Scientist: The target is the PLAT domain of phospholipase C from Paraclostridium bifermentans: NEFNIVLKTADNKYAGTDDNVYFGFETNEGKKFEWKLDNAGNDFERNQVDNYILKTKDGEEVDINNISNYWIRKERLTSISDDWELSNFKLIANGKVIQQQDVNKVFTGNETYYINK

The starting binder is a nanobody: EVQLVESGGGLVQPGGSLRLSCAASGFTLRRTDTIHWVRRAPGKGEELVARIFILFANTYYADSVKGRFTISADISKNTAYLQMNSLRVEDTAVYYCARSSGPPGIPNSDRYYDHWGQGTLVTVSS

Computed backbone of the complex, before any changes:
Amino acid sequence: NEFNIVLKTADNKYAGTDDNVYFGFETNEGKKFEWKLDNAGNDFERNQVDNYILKTKDGEEVDINNISNYWIRKERLTSISDDWELSNFKLIANGKVIQQQDVNKVFTGNETYYINK
Amino acid sequence: EVQLVESGGGLVQPGGSLRLSCAASGFTLRRTDTIHWVRRAPGKGEELVARIFILFANTYYADSVKGRFTISADISKNTAYLQMNSLRVEDTAVYYCARSSGPPGIPNSDRYYDHWGQGTLVTVSS
């Protein structure tokens, strides 16, 4: 399967981050998939829209209807948090938008935002 | 010590009901936890029976129990439950509850369970 996640960093002073950001999900049976969101260039800059194409290892098939929940996770790169303000996201699977949400959340430290199926 | 303690098992006739409890000890259940009920019949491997991701109340049931069993969690009582109705002889097993921590923070959580207990025996027999 192929997933796209599109994330917009807020247009506020200090909204960007150099901390690590991940997207993942868990199946109903408890199998977890997670990707570090890392494109060439600077990710998660103020007012920036970042698009990530996420592929399962070896083309493993995942039935979207068998997903329990998704998440966006920030992880401190150092002992000091580089806070991140996320405006919104859009999740696309197999060319179809399956989730989108205005989030308007500041991620501090190590923090996970859970998204319902 | 951090563990889950199962209770509520026993001997019941086919068609009967039991309610199993799974109480957290030494830690607090959180909305971001997933609770599993797993059973092992004598001489058989483990079977995932039911699962709940507490935050959204997203549940999963094995086909063998769907429509008969209901998983729930009550954070205020630090306890999860498995309501088992219309019990059959093939439901005879030791039932274990287990926690899988969510992905916040420490990525060494995996698809299997990080806390679980000694189990409670359910015997369904005429």
């Amino acid at each position: 399967n192929e997933f796209n996640i599109v994330l917009k960093t807020a247009d506020n002073k200090y909204a960007g981050t150099d901390d690590n950001v991940y997207f993942g999900f868990e199946t109903n049976e408890g199998k977890k998939f997670e990707w570090k969101l890392d494109n060439a260039g600077n990710d998660f800059e103020r007012n920036q829209v970042d698009n990530y194409i996420l592929k399962t290892k070896d083309g493993e098939e995942v039935d979207i209807n068998n997903i329990s929940n998704y998440w966006i996770r920030k992880e401190r790169l150092t002992s000091i948090s580089d806070d991140w303000e996320l405006s919104n996201f859009k999740l696309i699977a197999n060319g179809k938008v399956i989730q989108q949400q205005d989030v308007n959340k500041v991620f501090t430290g190590n923090e996970t935002y859970y998204i319902n199926k | 010590e951090v563990q889950l303690v199962e209770s509520g098992g026993g001997l019941v006739q086919p068609g009967g009901s039991l309610r199993l409890s799974c109480a957290a000890s030494g830690f607090t259940l959180r909305r971001t936890d997933t609770i599993h009920w797993v059973r092992r019949a004598p001489g058989k491997g483990e079977e995932l029976v039911a699962r709940i991701f507490i935050l959204f109340a997203n549940t999963y049931y094995a086909d063998s129990v769907k429509g008969r069993f209901t998983i729930s969690a009550d954070i205020s009582k630090n306890t999860a439950y498995l309501q088992m109705n219309s019990l059959r002889v093939e439901d005879t097993a030791v039932y274990y509850c287990a926690r899988s921590s969510g992905p916040p923070g420490i990525p060494n959580s995996d698809r299997y369970y990080d806390h679980w207990g000694q189990g409670t025996l359910v015997t369904v027999s005429s």

How does it sit, numbering each chain sequentially rather than by an antibody scheme?

Colleague: The structures and binding changes are all computed predictions, not observations. In the binder's CDR2, F53, L55 and F56 gather around target Y114, joined by T32 from CDR1, and F56 also lies against target N69, I115 and N116. Binder R51 forms a salt bridge with target E26. In CDR3, P103 rests on target W71 and Y114, and the S101 backbone hydrogen-bonds to target K32.

Scientist: How would you characterise the impact of S100W+G102E+P104W on the bound state?

Colleague: The predicted bound state is probably destabilised. In CDR3, W100 gains hydrogen bonds to target E26 and G30, W104 covers target R73 and T112, and E102 pairs with target K32. But E102 also approaches the like-charged target E26, and binder P103 leaves target W71 and Y114. Those costs may outweigh the gains, and the starting design remains the parent sequence.

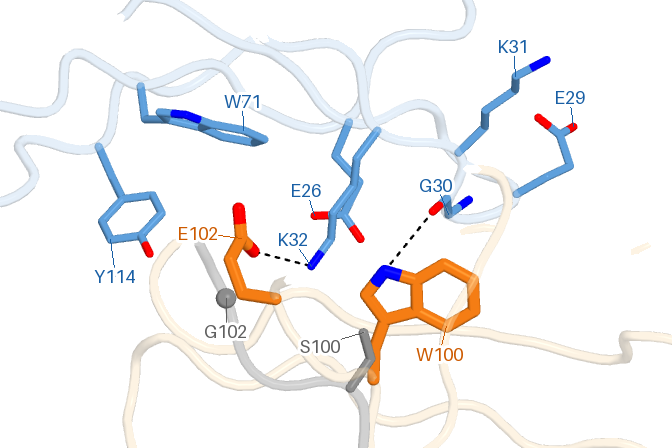
S100W+G102E near target E26, G30 and K32, with old side chains gray, new ones orange and target residues blue. Here and below, any dashes link polar atoms that lie close in one sampled model; the discussion ignores those that don't recur across predictions.

Scientist: Evaluate the effect of T32V+R111K on affinity.

Colleague: There is no discernible effect on predicted affinity, so neither is kept. Valine, similar to threonine in shape, still meets target Y114, suggesting the hydroxyl is dispensable. In CDR3, R111 has no stable partner, and lysine only grazes target G30.

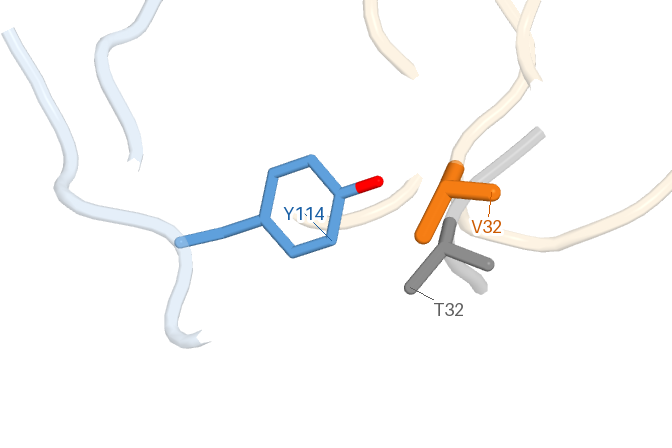
T32V beside target Y114.

Scientist: Does S101G+P107Y+S109G weaken the interaction?

Colleague: No, the modelled interaction tightens, and this becomes the parent sequence. Binder G101 keeps the backbone hydrogen bond to target K32, while Y107 lies against target E34 where proline made no lasting contact. S109 only brushed target K32, but G109 and its neighbour D110 both bond to it backbone to backbone. Glycine's flexibility may let CDR3 align with this target strand, though the three mutations share the credit.

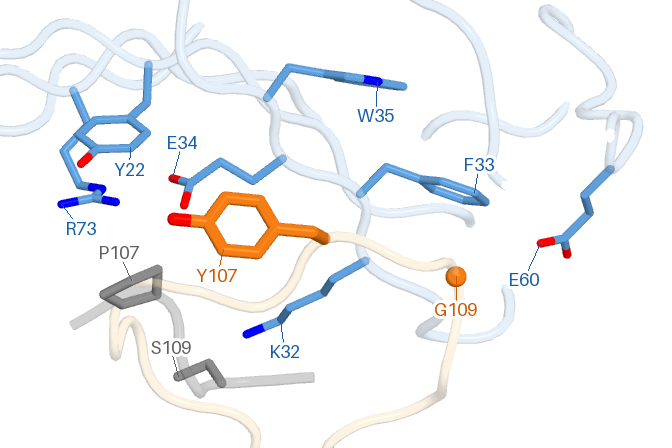
P107Y+S109G near target K32, F33 and E34, with the old binder laid onto the new pose.

Scientist: If G109D+D110T were made, would you call the result a stronger or weaker binder?

Colleague: Far weaker, by prediction. Both parent residues hold the backbone of target K32, and the variant has no reliable pose from which to read new contacts. A side chain at 109, or branching at 110, may disfavour the loop shape that pairing needs.

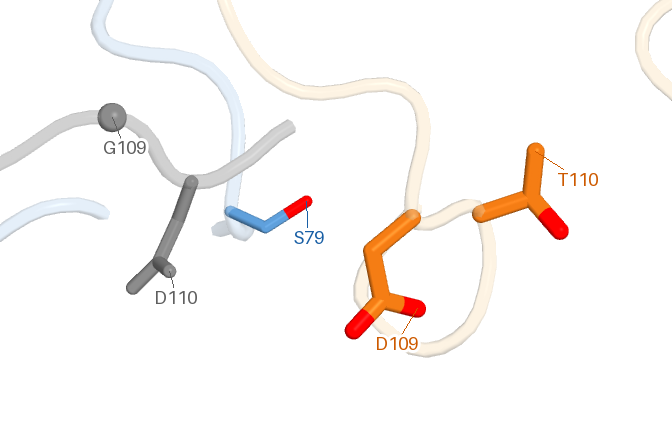
G109D+D110T with target S79, the old binder superimposed on the new pose.

Scientist: Would you expect I106T+Y107P+G109T to destabilise the complex?

Colleague: Yes, I expect a less stable complex. Binder T106 settles against target R73, where isoleucine only skimmed target E34. However, P107 loses tyrosine's contact with that glutamate, and binder residues 109 and 110 both release the backbone of target K32. Proline and threonine plausibly restrict the loop too much to follow the strand.

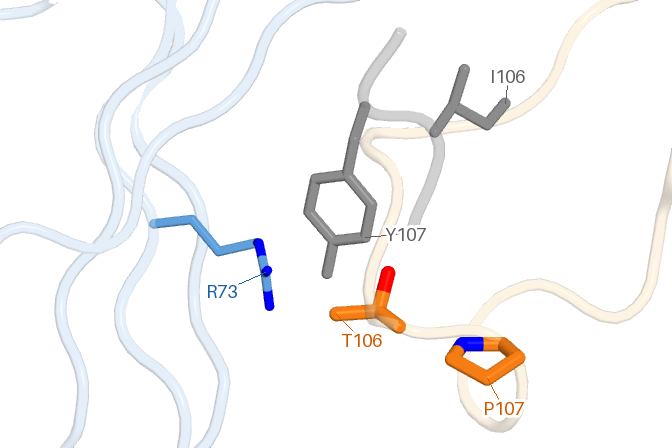
Y107P+I106T near target R73, with the old binder overlaid on the new pose.

Scientist: Does the F56L+I106E variant lose affinity?

Colleague: Yes, predicted affinity falls sharply, and no dependable pose emerges. Leucine may cover target N69, Y114, I115 and N116 less well than the broad F56 ring. Glutamate at binder 106 could also be repelled by target E34, which isoleucine lightly touches. The two effects cannot be separated.

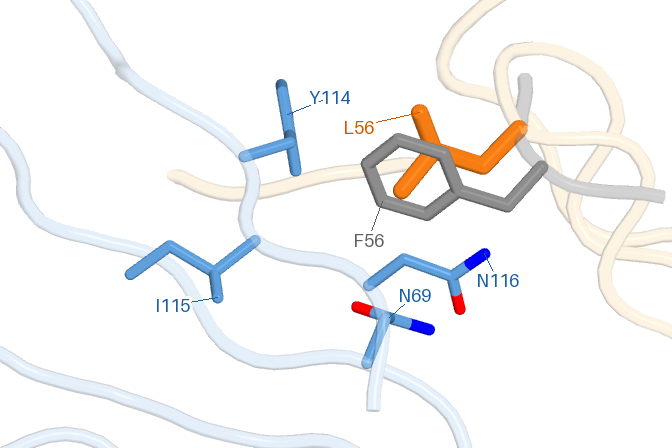
F56L with target N69, Y114, I115 and N116.

Scientist: What does L55P+Y113F do to the bound state?

Colleague: It is destabilised in the model. Binder L55 leans on target Y114, and proline gives up that hydrophobic contact, perhaps also bending CDR2, since binder N58 leaves target K117. In CDR3, Y113F loses only a faint touch on target E29, so I suspect the proline matters more.

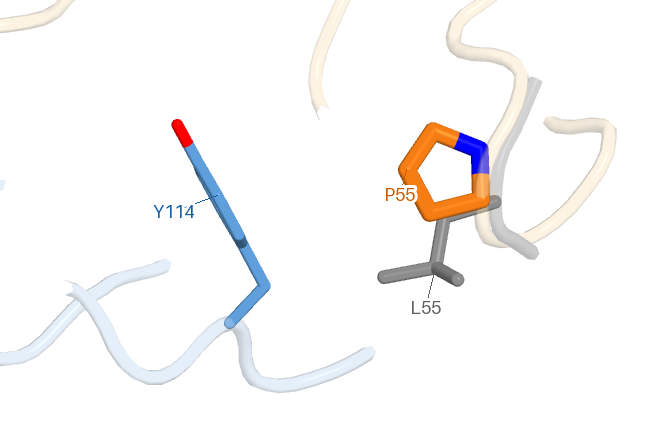
L55P beside target Y114.

Scientist: How does S100Y+P104Q+Y107K affect affinity?

Colleague: Computed affinity decreases greatly. In the parent sequence, S100 hydrogen-bonds to target K32, P104 rests on target R73, and Y107 on target E34. The variant cannot be placed with confidence, so I can only infer that adding bulk at 100 while removing two rings disrupts the fit of CDR3.

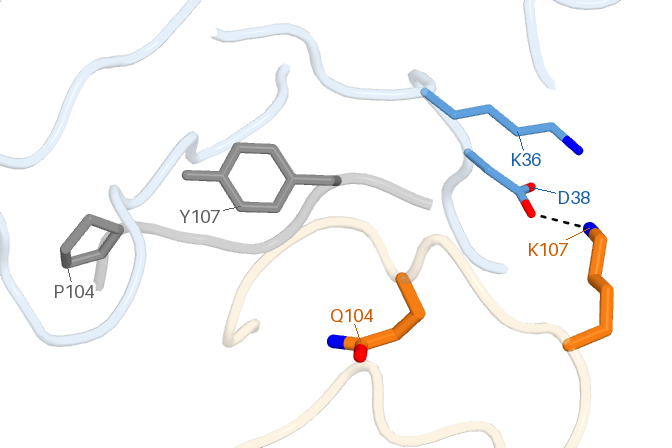
Y107K+P104Q with target K36 and D38, the old binder laid onto the new pose.

Scientist: Does T32M+Y113R weaken the interaction?

Colleague: No, the predicted interaction is essentially unaffected, and the parent sequence stays. Methionine meets target Y114 as threonine does. Arginine, like the tyrosine it replaces, hardly reaches target E29, so their opposite charges yield no salt bridge.

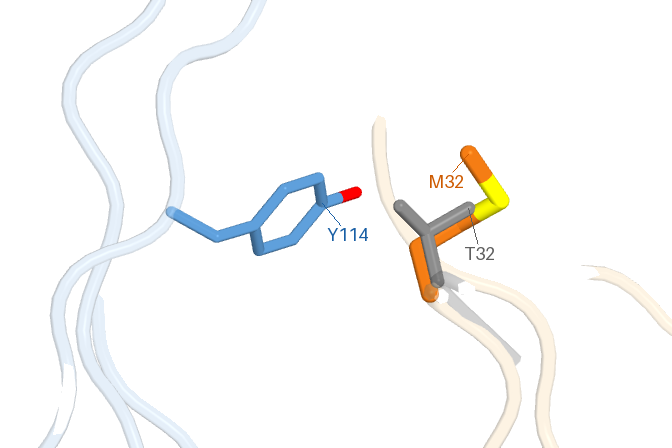
T32M beside target Y114.

Scientist: Would F56L+N58E+G105H make a stronger or weaker binder?

Colleague: Much weaker in the prediction, with no trustworthy pose. The F56 ring is removed from the patch around target Y114, along with binder N58, which hydrogen-bonds to target N116 and the S68 backbone. Glutamate cannot donate hydrogen bonds as asparagine does. Histidine might also crowd CDR3 where the G105 backbone bonds to target E34.

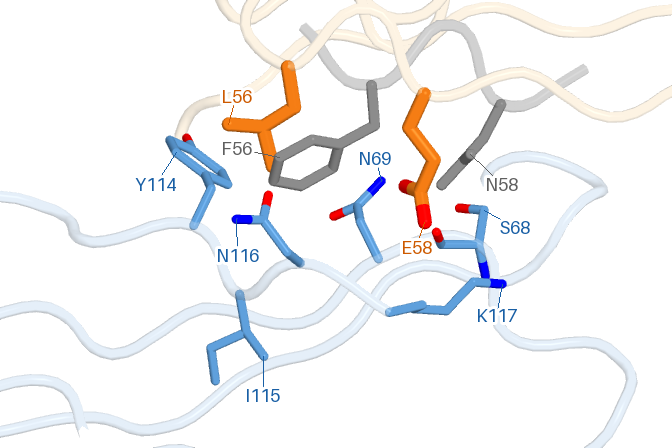
F56L+N58E among target S68, N69, Y114, N116 and K117.

Scientist: Would you expect R30E+T32G to destabilise the complex?

Colleague: No, the complex is predicted to be stabilised, and both CDR1 mutations join the parent sequence. The contacts don't explain it. Neither arginine nor glutamate at binder 30 steadily engages the target, and glycine retains only a trace of threonine's contact with target Y114.

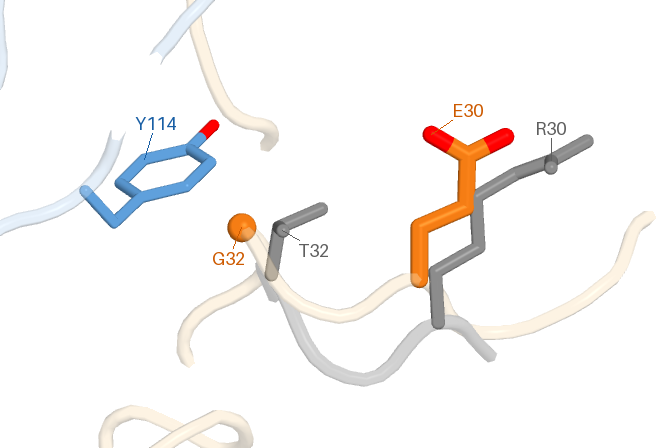
T32G+R30E with target Y114.

Scientist: Does the D110E+Y112S+Y113F variant lose affinity?

Colleague: No, modelled affinity is preserved, though the variant isn't adopted. Binder E110 keeps aspartate's bond to target K32, as makes sense for a main-chain interaction. Binder 112 merely skims target G30 either way, and 113 has no steady partner, so these tyrosines appear peripheral.

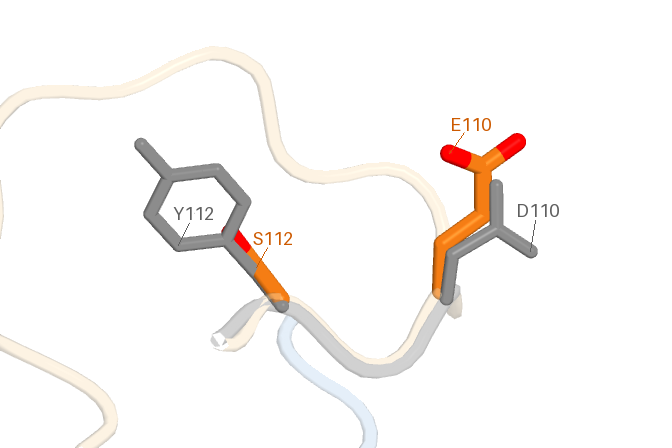
D110E+Y112S, with no target residue close enough to draw.

Scientist: How would you characterise the impact of T34S+P104R+D110E?

Colleague: The computed bound state is stabilised, and all three are carried forward. In CDR1, serine retains threonine's hydroxyl and its hydrogen bond to target E26. R104, like proline, only grazes target R73, and E110 still pairs with target K32. The gains appear elsewhere: binder Y107 bonds backbone to backbone with target E34, and binder I106 meets target Y22, although binder N108 loses its backbone bond to target K32. CDR3 may be seating better, but no single mutation can be credited.

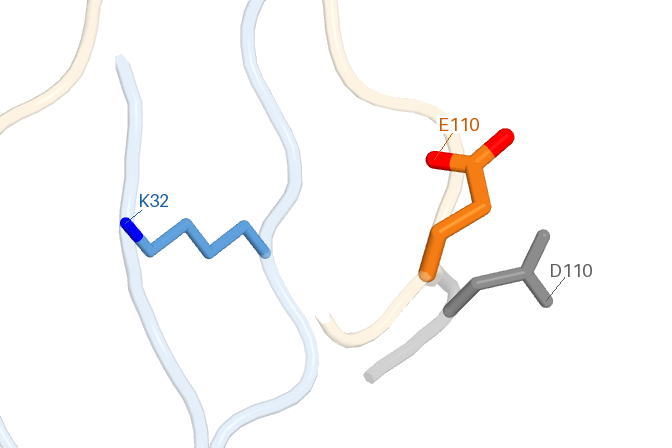
D110E beside target K32.

Scientist: Evaluate the effect of R31P+A57G+Y112S on affinity.

Colleague: No clear change is predicted, so the parent sequence stands. Binder 31 in CDR1 and 57 in CDR2 make no persistent target contact before or after. Serine at 112 adds only a glancing touch on target K32, so little at the interface seems to depend on these side chains.

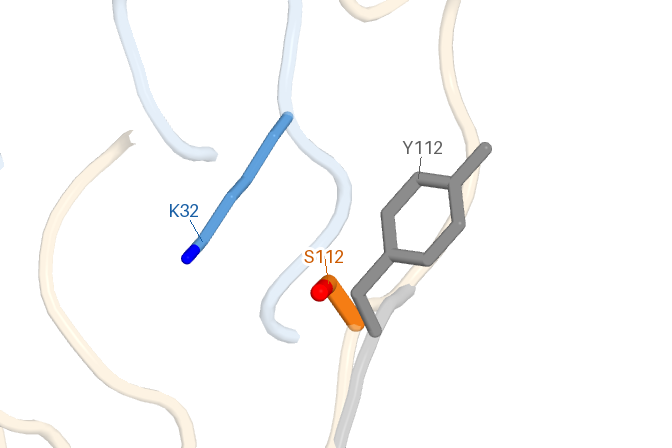
Y112S near target K32.

Scientist: Does F56W+G105Y weaken the interaction?

Colleague: No, it is about the same in the model, and neither mutation is kept. Tryptophan covers target N69, Y114, I115 and N116 just as phenylalanine does, suggesting that either aromatic face suits this patch. Tyrosine at binder 105 reaches target E34 and R73 no better than glycine.

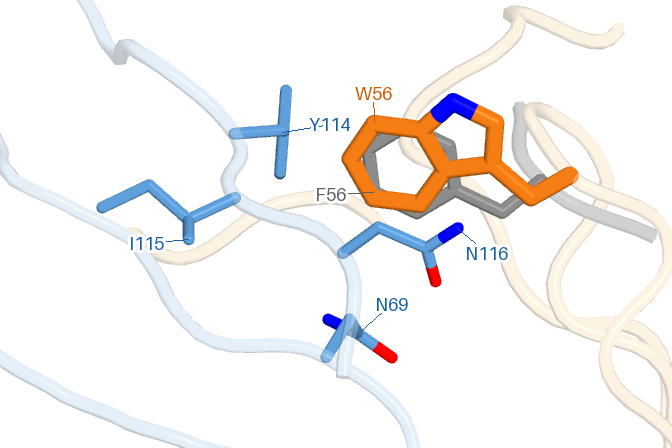
F56W with target N69, Y114, I115 and N116.

Scientist: With S34F+F56N+Y107F, would you call the binder stronger or weaker?

Colleague: Far weaker, as predicted, and its placement is uncertain. Phenylalanine at binder 34 cannot supply serine's hydrogen bond to target E26, and the small, polar N56 has no ring to lay against target Y114. Y107F, beside target K32, F33 and E34, removes only a hydroxyl and looks the mildest, but it isn't isolated.

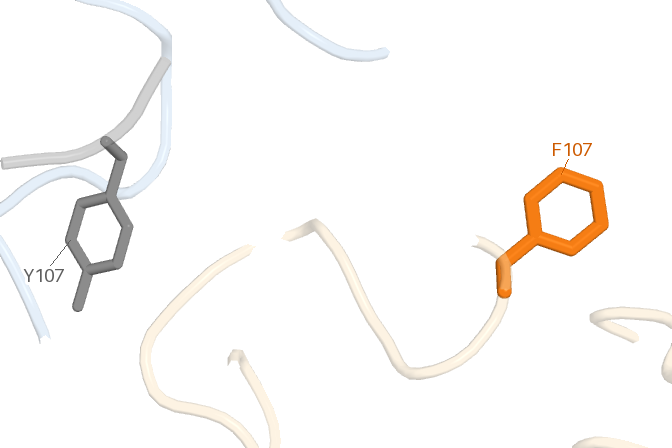
Y107F with the old binder overlaid on the new pose and no target residue near enough to draw.

Scientist: Would you expect Y107P+N108L to destabilise the complex?

Colleague: Yes, the modelled complex is destabilised. Binder Y107 lies along target K32, F33 and E34 and bonds to the E34 backbone. Proline, lacking both an aromatic ring and a backbone NH, only brushes K32. Binder L108 meets target F33 and E34 more fully than asparagine does, apparently without compensating, and binder P103 leaves target R73 and T112.

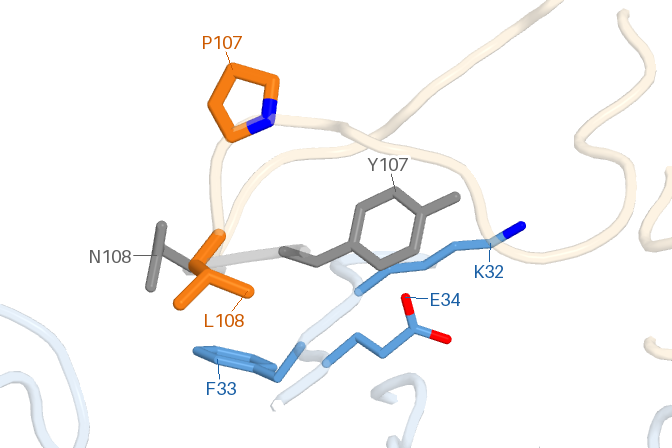
Y107P+N108L near target K32, F33 and E34, the old binder superimposed on the new pose.

Scientist: Which design comes out best overall?

Colleague: The one combining S101G+P107Y+S109G, R30E+T32G and T34S+P104R+D110E. It is predicted to bind far better than the starting design, with a confidently modelled interface. Its sequence is: EVQLVESGGGLVQPGGSLRLSCAASGFTLERGDSIHWVRRAPGKGEELVARIFILFANTYYADSVKGRFTISADISKNTAYLQMNSLRVEDTAVYYCARSGGPRGIYNGERYYDHWGQGTLVTVSS

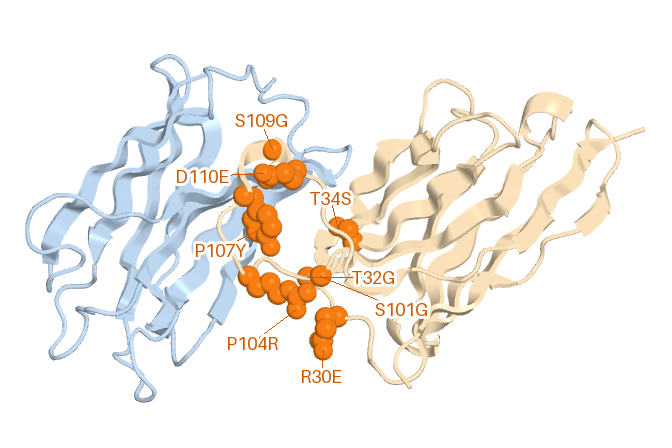
The whole final complex, with the target pale blue, the binder pale orange and side chains that differ from the start as orange spheres.

Scientist: So what does this target want from a binder?

Colleague: The predictions favour a hydrophobic CDR2 cluster around target Y114, made of F53, L55 and an aromatic residue at 56. Polar groups flank it: binder N58 hydrogen-bonds to target S68 and N116, while R51 and a small hydroxyl side chain at binder 34 engage target E26.

They also favour a CDR3 that pairs its backbone with the target strand from K32 to E34, using tyrosine at 107, glycine at 109 and either aspartate or glutamate at 110. Binder S100 and G101 add hydrogen bonds to target K32, and binder P103 nestles among target W71, R73, T112 and Y114.

Binder positions 32, 112 and 113 look tolerant. With the caution that these mutations come in groups, the predictions argue against proline at 55 or 107, a non-aromatic residue at 56, bulky rings at 34 or 100, and replacing the glycine at 109.